Side-chain substitutions in a nanobody against HmoA

An arginine projects from a helix of HmoA, a heme-degrading monooxygenase from Actinomycetes, offering a nanobody both a positive charge and a long stem to pack against. The binding outcomes and structures described here are predictions, with no experimental measurements behind them.

Target sequence: MALEIALIDVVAGQEEAFEAAYREARRQLTAAGALSIRMTRGIETPTRFVLLVEWDSVETHEAFRAGEGFPIWRGLIGPHFANAPHVEHFNDVEG

Starting nanobody: QVQLVESGGGLVQPGGSLRLSCVDSRSLISTGFVNWYRQAPGKERELVAALSLNGYPGYADSVKGRFTISRDNAKNTVYLQMRDLKPEDTAVYYCNLFDEDSYKAYPWGQGTQVTVSS

The predicted pose of the binder on its target:
């Protein structure tokens, strides 16, 4: 499994619109095989959001980006970005 | 100053067709996501179609199979081909470009009115 972390800065004043767009757009991630989805908003910096998505692999996330759901996802949330999101993937550290 | 101009709207009967155009005066459509939105009276603006940089299209469920988005880079134009139009497609249609390099959205234009009535 791979955990996607996307750090998203949203244009000041568009935070609630971004949240609404996310709620509409998240079904595109589910349809593409996302195992879990969590969107979080910064406490210290309320214009900053962190999206956490669990995929079975990085390749599954890459397939989403090349598939039909991605244009809808980006068309809904992308207009609210203040800059390029930072995206990385992580493995669990065994406990 | 970047401007997108929508055109091609009009009055059409149910079952008819229209092709909307979105022209980019600065030839930037090849560098970004191009989206079509619509807004019916008393409703919020909704996404209708989107076209990624690699040319992969996405459509709202309500128009899937009836609308086609395409890009002609030589003419700096994005099209929305609408077929089998229904009264519920009546709205002002807007195009927008999200620039992948600057991550900025273009300002909304005036839009083009589509009216579907018998």
């Amino acid at each position: 499994m791979a955990l996607e972390i996307a750090l998203i800065d949203v244009v000041a004043g568009q935070e609630e619109a971004f949240e609404a767009a996310y709620r509409e757009a998240r079904r595109q991630l589910t349809a593409a095989g996302a195992l879990s989805i969590r969107m979080t908003r910064g406490i210290e910096t309320p214009t900053r959001f962190v999206l956490l998505v669990e995929w079975d692999s990085v390749e599954t996330h890459e397939a989403f980006r090349a598939g039909e759901g991605f244009p809808i996802w980006r068309g809904l949330i992308g207009p609210h970005f203040a800059n390029a999101p930072h995206v990385e993937h992580f493995n669990d550290v065994e406990g | 100053q970047v401007q997108l101009v929508e055109s091609g709207g009009g009055l059409v009967q149910p079952g008819g067709s229209l092709r909307l155009s979105c022209v980019d005066s600065r030839s930037l459509i090849s560098t970004g996501f191009v989206n079509w939105y619509r807004q019916a009276p008393g409703k919020e603006r909704e996404l209708v179609a989107a076209l990624s940089l690699n040319g992969y299209p996405g459509y709202a469920d309500s128009v899937k199979g009836r609308f086609t988005i395409s890009r002609d880079n030589a003419k700096n134009t994005v099209y929305l081909q609408m077929r089998d139009l229904k009264p519920e497609d009546t709205a002002v249609y807007y195009c927008n470009l999200f620039d992948e390099d600057s991550y900025k959205a273009y300002p909304w234009g005036q839009g083009t009115q589509v009216t579907v009535s018998s």

Numbering is sequential along each chain, not by an antibody scheme. The target's Arg74 initially pairs with Glu100 in the nanobody's third binding loop, CDR3. The CDR1 and CDR2 loops lie against the target's Pro71, while framework residues Tyr37 and Leu47 meet its Gly75. Each mutant alters the nanobody and is compared with the template, the best design so far.

(1) Asparagine 35 to valine in CDR1, serine 52 to asparagine in CDR2 and tyrosine 103 to phenylalanine in CDR3 together do essentially nothing to predicted binding. Val35 and Asn52 firm up faint contacts with the target's Gly75 and Pro71, respectively, but Phe33 loses its hold on Pro71. Ring 103 trades the target's Phe81 and Asn83 for Arg74. Gains and losses may cancel, and the template stays.

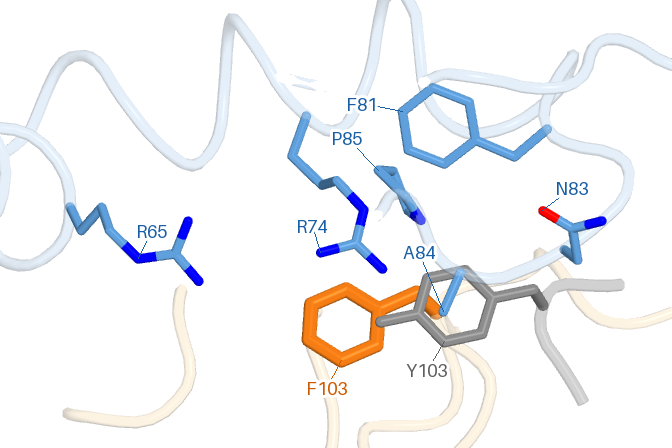
Tyrosine 103 to phenylalanine near target Arg74, Phe81 and Ala84, with the old side chain gray, the new orange and target residues blue. In every panel, a dashed line is a polar contact in that particular model; the text goes by what most predictions agree on, which may be fewer bonds.

(2) For predicted binding, phenylalanine 33 to aspartate, tyrosine 56 to isoleucine and serine 102 to asparagine are jointly beneficial. In CDR1, packing on the target's Phe70, Pro71 and Arg74 gives way to a salt bridge with Arg74. Of the tyrosine's partners, CDR2's Ile56 keeps only Glu68, and CDR3's Asn102 newly grazes the target's Asn83 and Ala84. No single substitution can be credited, and all three enter the template.

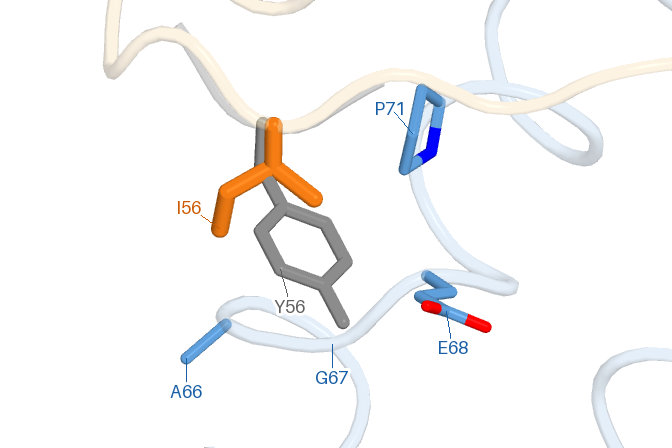
Tyrosine 56 to isoleucine beside target Gly67, Glu68 and Pro71.

(3) There is reason to expect that glycine 58 to serine makes binding much weaker. This CDR2 glycine skims the target's Glu68, Pro71 and Ile72, whereas the mutant finds no reliable binding position. Even a small side chain may crowd the helix, or the backbone may need glycine's flexibility.

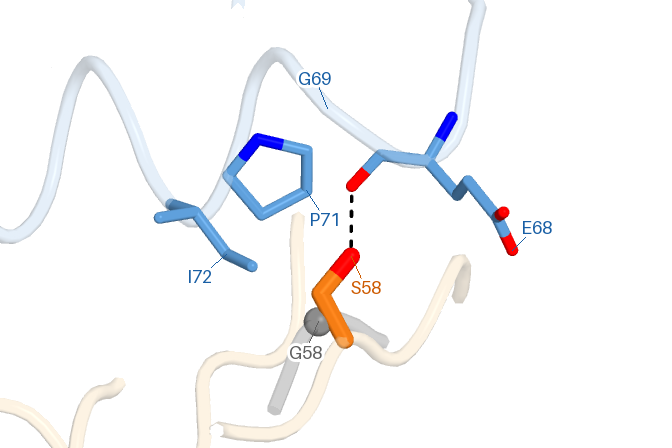
Glycine 58 to serine near target Glu68, Pro71 and Ile72.

(4) With phenylalanine 98 to aspartate and tyrosine 103 to phenylalanine, the mutant is predicted to bind far less strongly than the template. It cannot be placed with confidence. CDR3's Phe98 normally rests on the target's Arg74, Gly78 and Phe81, a largely nonpolar seat for a carboxylate. Since Phe103 appeared in a neutral mutant, the aspartate is the likelier cause.

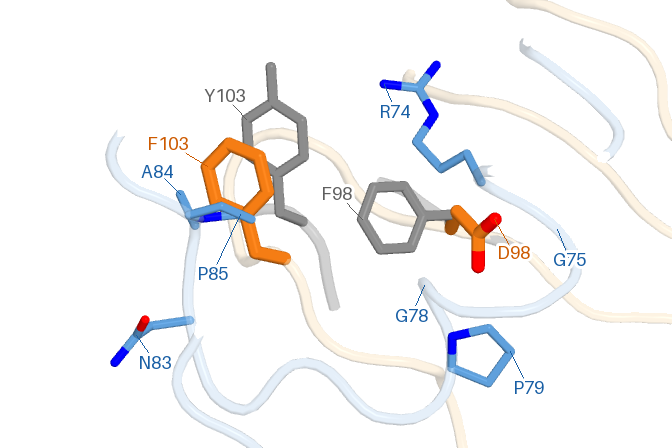
Phenylalanine 98 to aspartate and tyrosine 103 to phenylalanine, overlaid on the template's pose near target Arg74, Gly78 and Ala84.

(5) What alanine 50 to leucine and tyrosine 59 to isoleucine do to predicted binding is reduce it sharply. No convincing complex emerges. In the template's CDR2, Ala50 sits against the target's Pro71 and Tyr59 only brushes Ile72. Leucine may overfill the alanine's space, though neither substitution is tested alone.

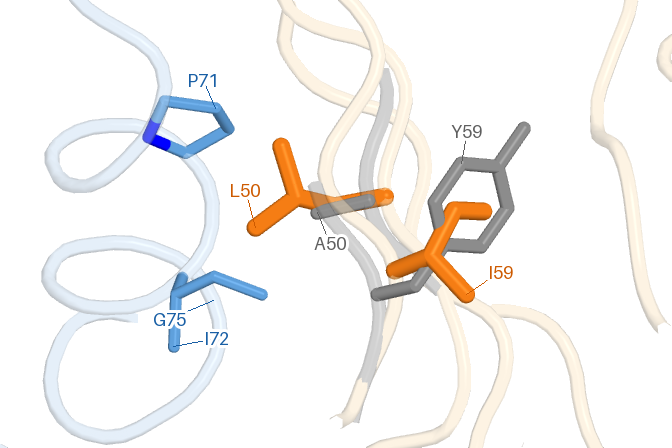
Alanine 50 to leucine and tyrosine 59 to isoleucine, overlaid on the template's pose near target Pro71 and Ile72.

(6) Isoleucine 56 to valine, glycine 58 to isoleucine and lysine 104 to tyrosine are highly detrimental to modelled binding. The mutant's placement is uncertain, so new contacts cannot be read. Previously, Ile56 leaned on the target's Glu68 and CDR3's Lys104 grazed Phe81 and Ala82. Given the serine result, replacing Gly58 could suffice to explain the loss.

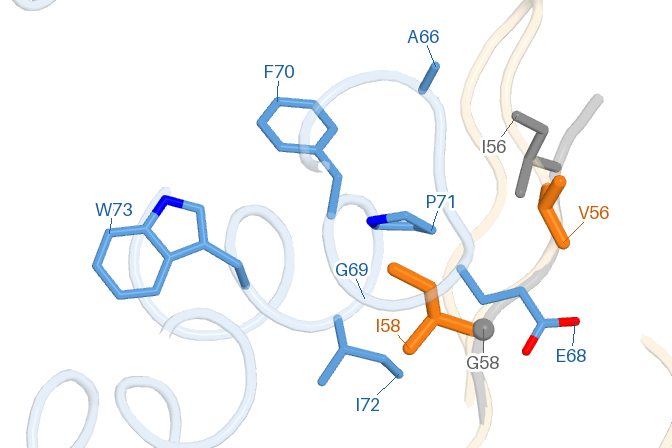
Isoleucine 56 to valine and glycine 58 to isoleucine, overlaid on the template's pose near target Glu68, Pro71 and Ile72.

(7) Isoleucine 56 to proline, tyrosine 59 to asparagine and phenylalanine 98 to histidine are expected to make binding weaker. Pro56 adds contact with the target's Gly67, and position 59 remains peripheral. His98 hydrogen-bonds to the target's Arg74 but loses Phe81. The polar bond may not repay the lost aromatic packing, although the other substitutions could contribute.

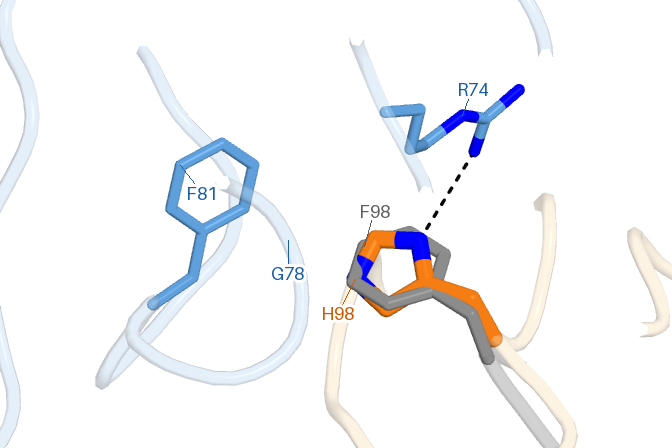
Phenylalanine 98 to histidine among target Arg74, Gly78 and Phe81.

(8) The mutant carrying proline 57 to asparagine, glycine 58 to methionine and phenylalanine 98 to histidine binds much less strongly in the prediction. It has no dependable pose. Pro57, in CDR2, had only slight contact with the target's Glu68 and Pro71. His98 still allowed a pose in mutant 7, so suspicion falls mainly on Met58.

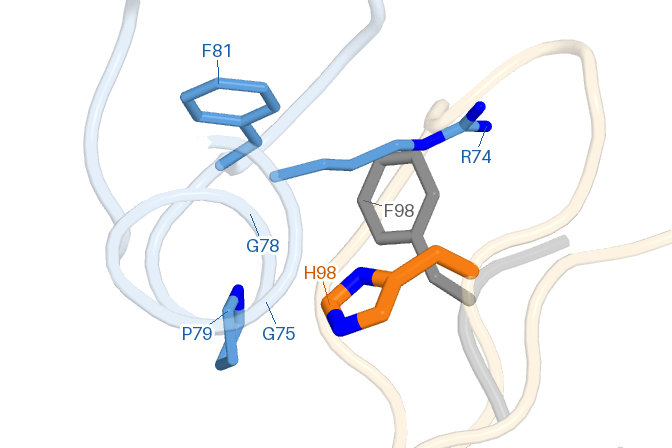
Phenylalanine 98 to histidine near target Arg74, Gly78 and Phe81.

(9) What glycine 58 to tyrosine does to computed binding is greatly reduce it. Again the nanobody cannot be reliably positioned. An aromatic ring probably has no room where glycine lies close to the target's Glu68, Pro71 and Ile72.

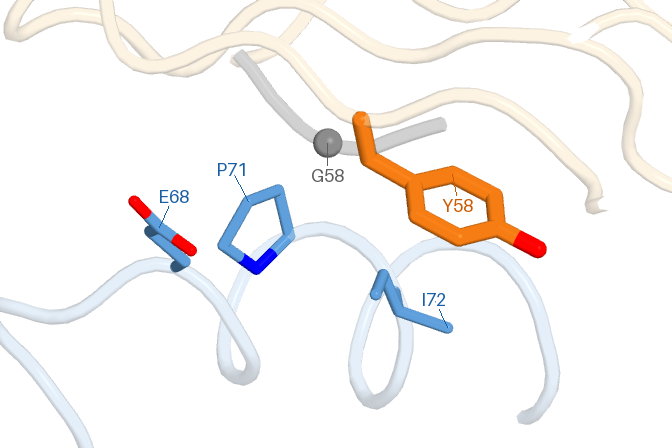
Glycine 58 to tyrosine near target Glu68, Pro71 and Ile72.

(10) For predicted binding, aspartate 33 to serine is neutral. The salt bridge to the target's Arg74 disappears, and serine makes no lasting contact in its place. That bridge therefore seems dispensable here, perhaps because Glu100 can also pair with the arginine. The template keeps Asp33.

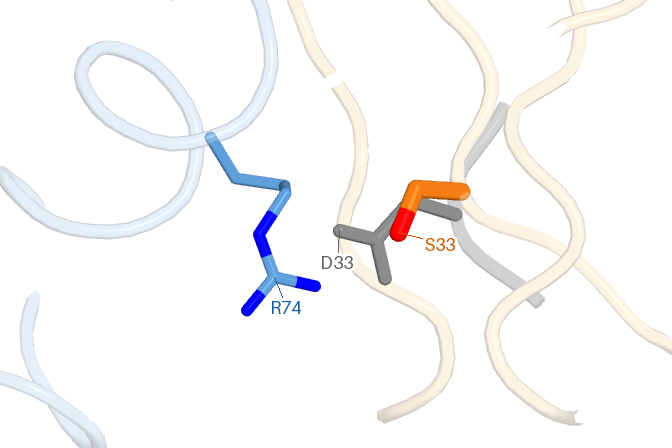
Aspartate 33 to serine beside target Arg74.

(11) Proline 57 to valine should, by prediction, make binding neither stronger nor weaker. Valine still grazes the target's Glu68 but leaves Pro71, which the neighboring Ile56 picks up. This marginal position apparently does not require proline's rigidity. The template is unchanged.

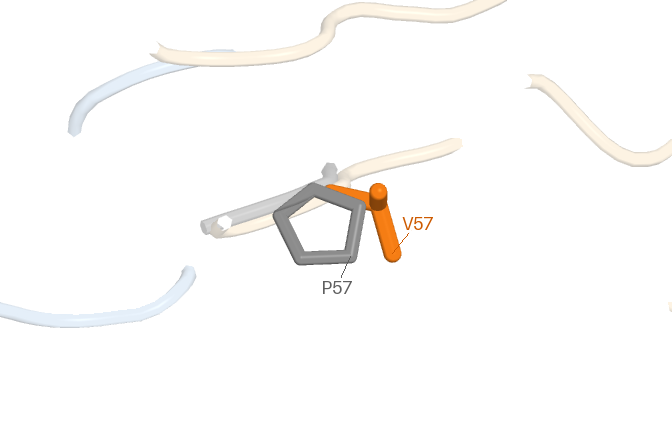
Proline 57 to valine, with no target residue close enough to be drawn.

(12) With aspartate 33 to tyrosine, tyrosine 59 to serine and tyrosine 103 to isoleucine, the mutant is modelled to bind less strongly. Tyr33 exchanges the salt bridge for packing on the target's Phe70, and position 59 still skims Ile72. Ile103 gains the target's Asn83 but loses Phe81 and Pro85. Ser52 and Ile56 also gain contacts, so the contacts reveal no clear culprit.

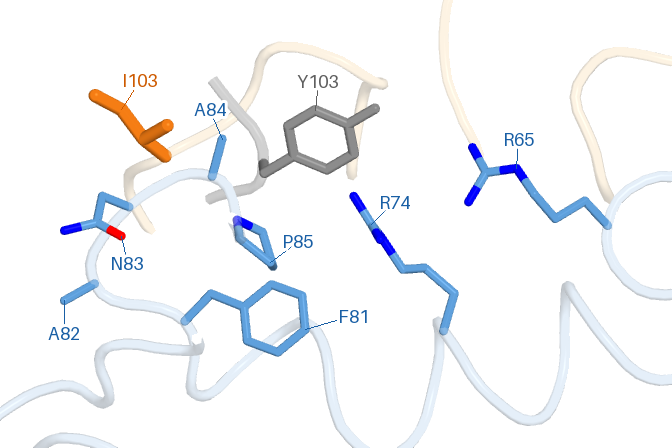
Tyrosine 103 to isoleucine near target Phe81, Asn83, Ala84 and Pro85.

(13) The predicted effect of glycine 58 to leucine is to reduce binding severely. The close approach to the target's helix gives way to an uncertain placement. Small polar, aromatic and aliphatic replacements have each failed alone, suggesting that this position needs to have no side chain.

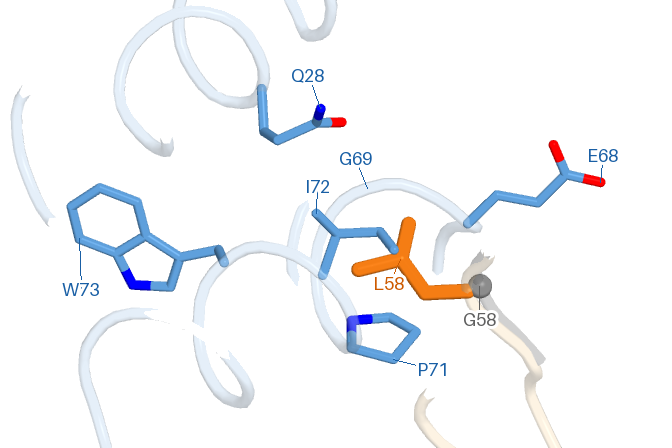
Glycine 58 to leucine, overlaid on the template's pose near target Glu68, Pro71 and Ile72.

(14) Alanine 105 to serine and tyrosine 106 to threonine, both in CDR3, are highly beneficial to predicted binding. The contacts do not explain why: position 105 grazes the target's Gly78 and Pro79 before and after, and position 106 never steadily touches the target. An effect on loop shape is possible. Both join the template.

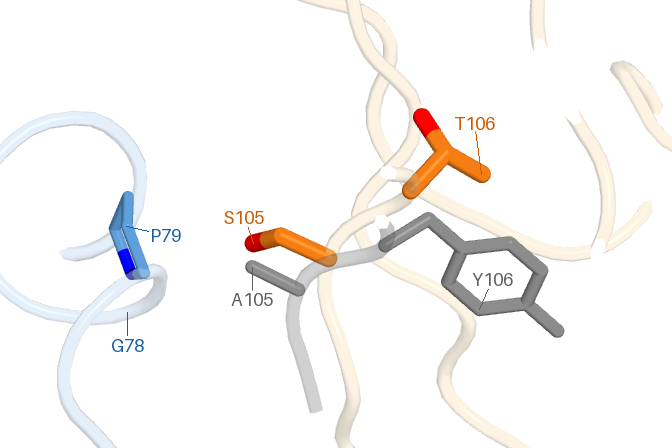
Alanine 105 to serine and tyrosine 106 to threonine near target Gly78 and Pro79.

(15) There is reason to expect that aspartate 33 to serine, asparagine 35 to threonine and serine 52 to asparagine make binding far weaker. Positions 33 and 100 lose, respectively, a salt bridge and packing with the target's Arg74. Thr35 loses faint contact with the target's Pro71, and Asn52 holds that proline more loosely than serine did. Ser33 and Asn52 appeared in neutral mutants, so Thr35, the combination or the newer template may be responsible.

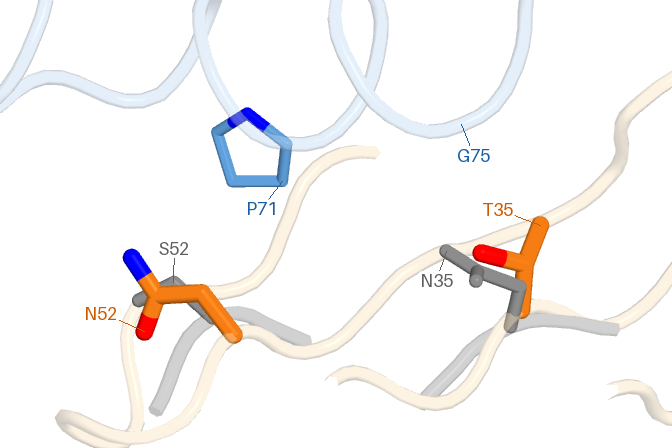
Serine 52 to asparagine and asparagine 35 to threonine near target Pro71 and Gly75.

(16) The lysine 104 to arginine mutant is predicted to bind about as strongly as the template. Lysine has no steady target contact in this template, while arginine keeps the charge and reaches the target's Ala82. This extra packing seems worth little, and lysine stays.

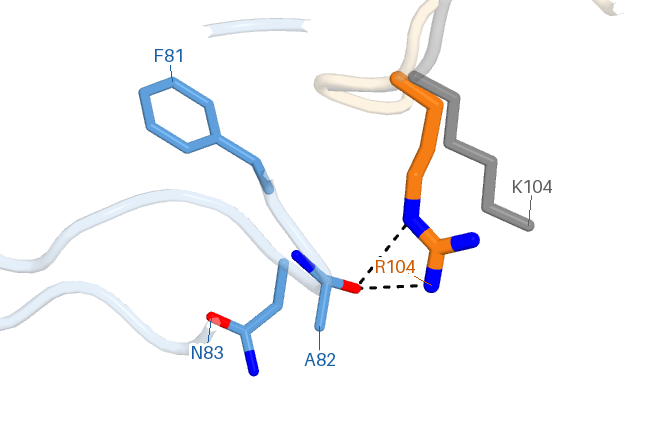
Lysine 104 to arginine near target Phe81, Ala82 and Asn83.

(17) What tyrosine 103 to glycine does to predicted binding is improve it. The ring's packing on the target's Phe81, Ala84 and Pro85 is replaced by only light contacts, but the neighbors gain. Glu100 forms a salt bridge with the target's Arg65, and Asn102 makes a backbone-to-backbone hydrogen bond with its Ala84. Removing the ring plausibly lets CDR3 settle closer. Gly103 enters the template.

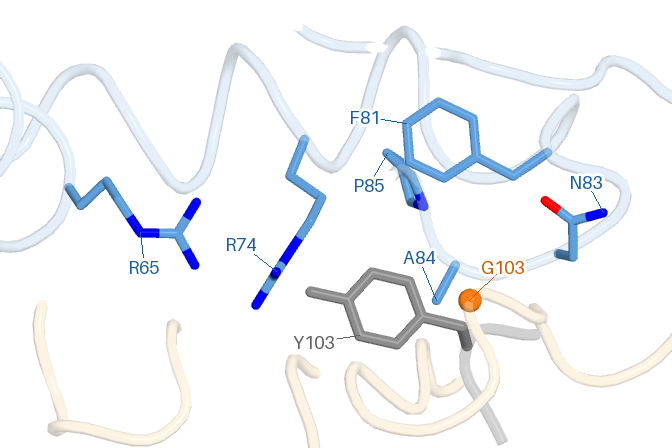
Tyrosine 103 to glycine near target Arg65, Phe81, Ala84 and Pro85.

(18) For modelled binding, alanine 50 to serine, aspartate 101 to phenylalanine and glycine 103 to proline are very detrimental. No trustworthy pose results. Serine puts a polar group where Ala50 met the target's Pro71, phenylalanine adds bulk where CDR3's Asp101 brushed Ala84, and proline restricts the backbone. Any of these could be at fault.

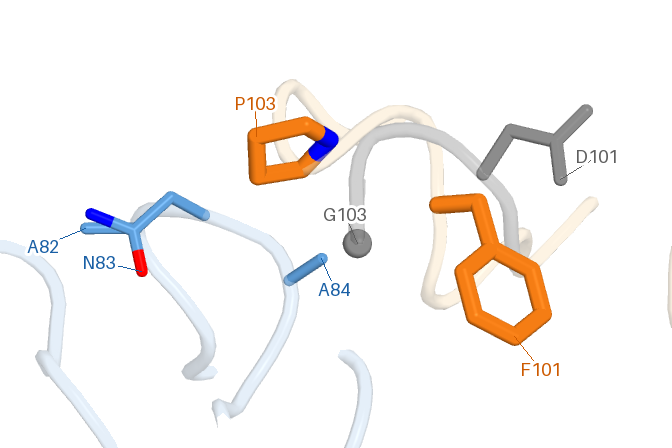
Glycine 103 to proline and aspartate 101 to phenylalanine, overlaid on the template's pose near target Ala82, Asn83 and Ala84.

(19) Tyrosine 59 to phenylalanine, asparagine 102 to leucine and glycine 103 to arginine are expected to make binding much weaker. Position 59 still only skims the target's Ile72. Arg103 packs on the target's Ala84 and Pro85, but position 102 loses its backbone hydrogen bond and Glu100 its packing on Arg74. The added bulk may displace CDR3, though no single substitution is isolated.

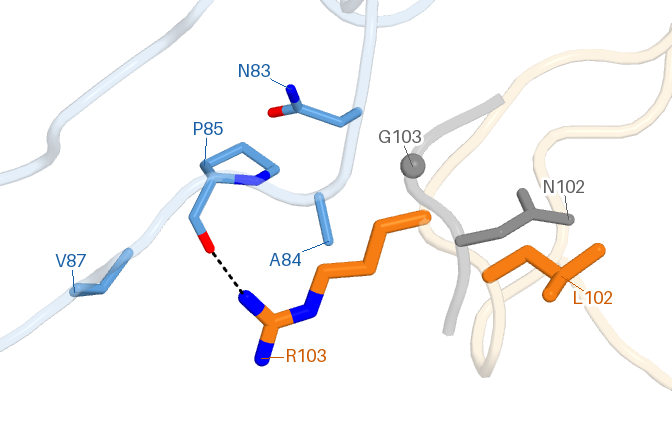
Glycine 103 to arginine and asparagine 102 to leucine near target Asn83, Ala84 and Pro85.

The best design is mutant 17, which carries Asp33, Ile56, Asn102, Gly103, Ser105 and Thr106. It has a confidently modelled interface and is predicted to bind far better than the starting nanobody.

Final nanobody: QVQLVESGGGLVQPGGSLRLSCVDSRSLISTGDVNWYRQAPGKERELVAALSLNGIPGYADSVKGRFTISRDNAKNTVYLQMRDLKPEDTAVYYCNLFDEDNGKSTPWGQGTQVTVSS

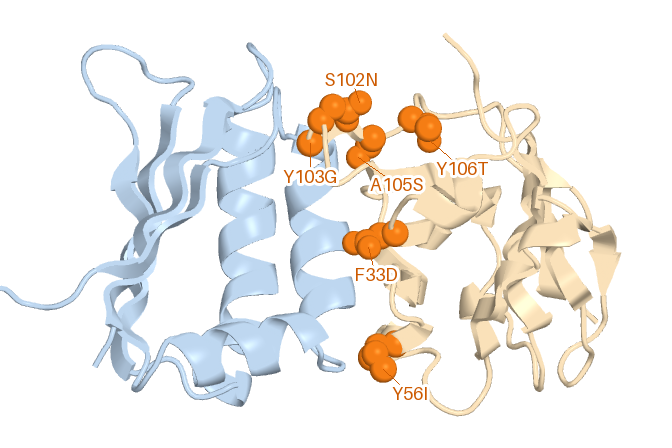
The final complex, with the target pale blue, the nanobody pale orange and side chains that differ from the start as orange spheres.

Against the target's helix, the predictions favor a close, mostly nonpolar fit: Ala50 on Pro71, Leu47 on Ile72, Gly75 and Leu76, and above all glycine at nanobody position 58. Tyr37 hydrogen-bonds to the backbone of the target's Gly75, though it and Leu47 are never varied. Phe98 supplies a hydrophobic ring for the target's Arg74, Gly78 and Phe81.

The target's arginines appear to suit acidic partners, with Glu100 reaching both Arg65 and Arg74 and Asp33 adding a less essential bridge. Beside the target's loop, the predictions favor glycine at nanobody position 103, with Asn102 and Lys104 hydrogen-bonding to the backbone of the target's Ala84 and Ala82, respectively. They also favor Ser105 and Thr106 as a pair, for reasons the contacts leave open. They argue against any side chain at 58 and, less firmly because those substitutions come in groups, against replacing Ala50, making position 98 polar or adding bulk at 101 to 103.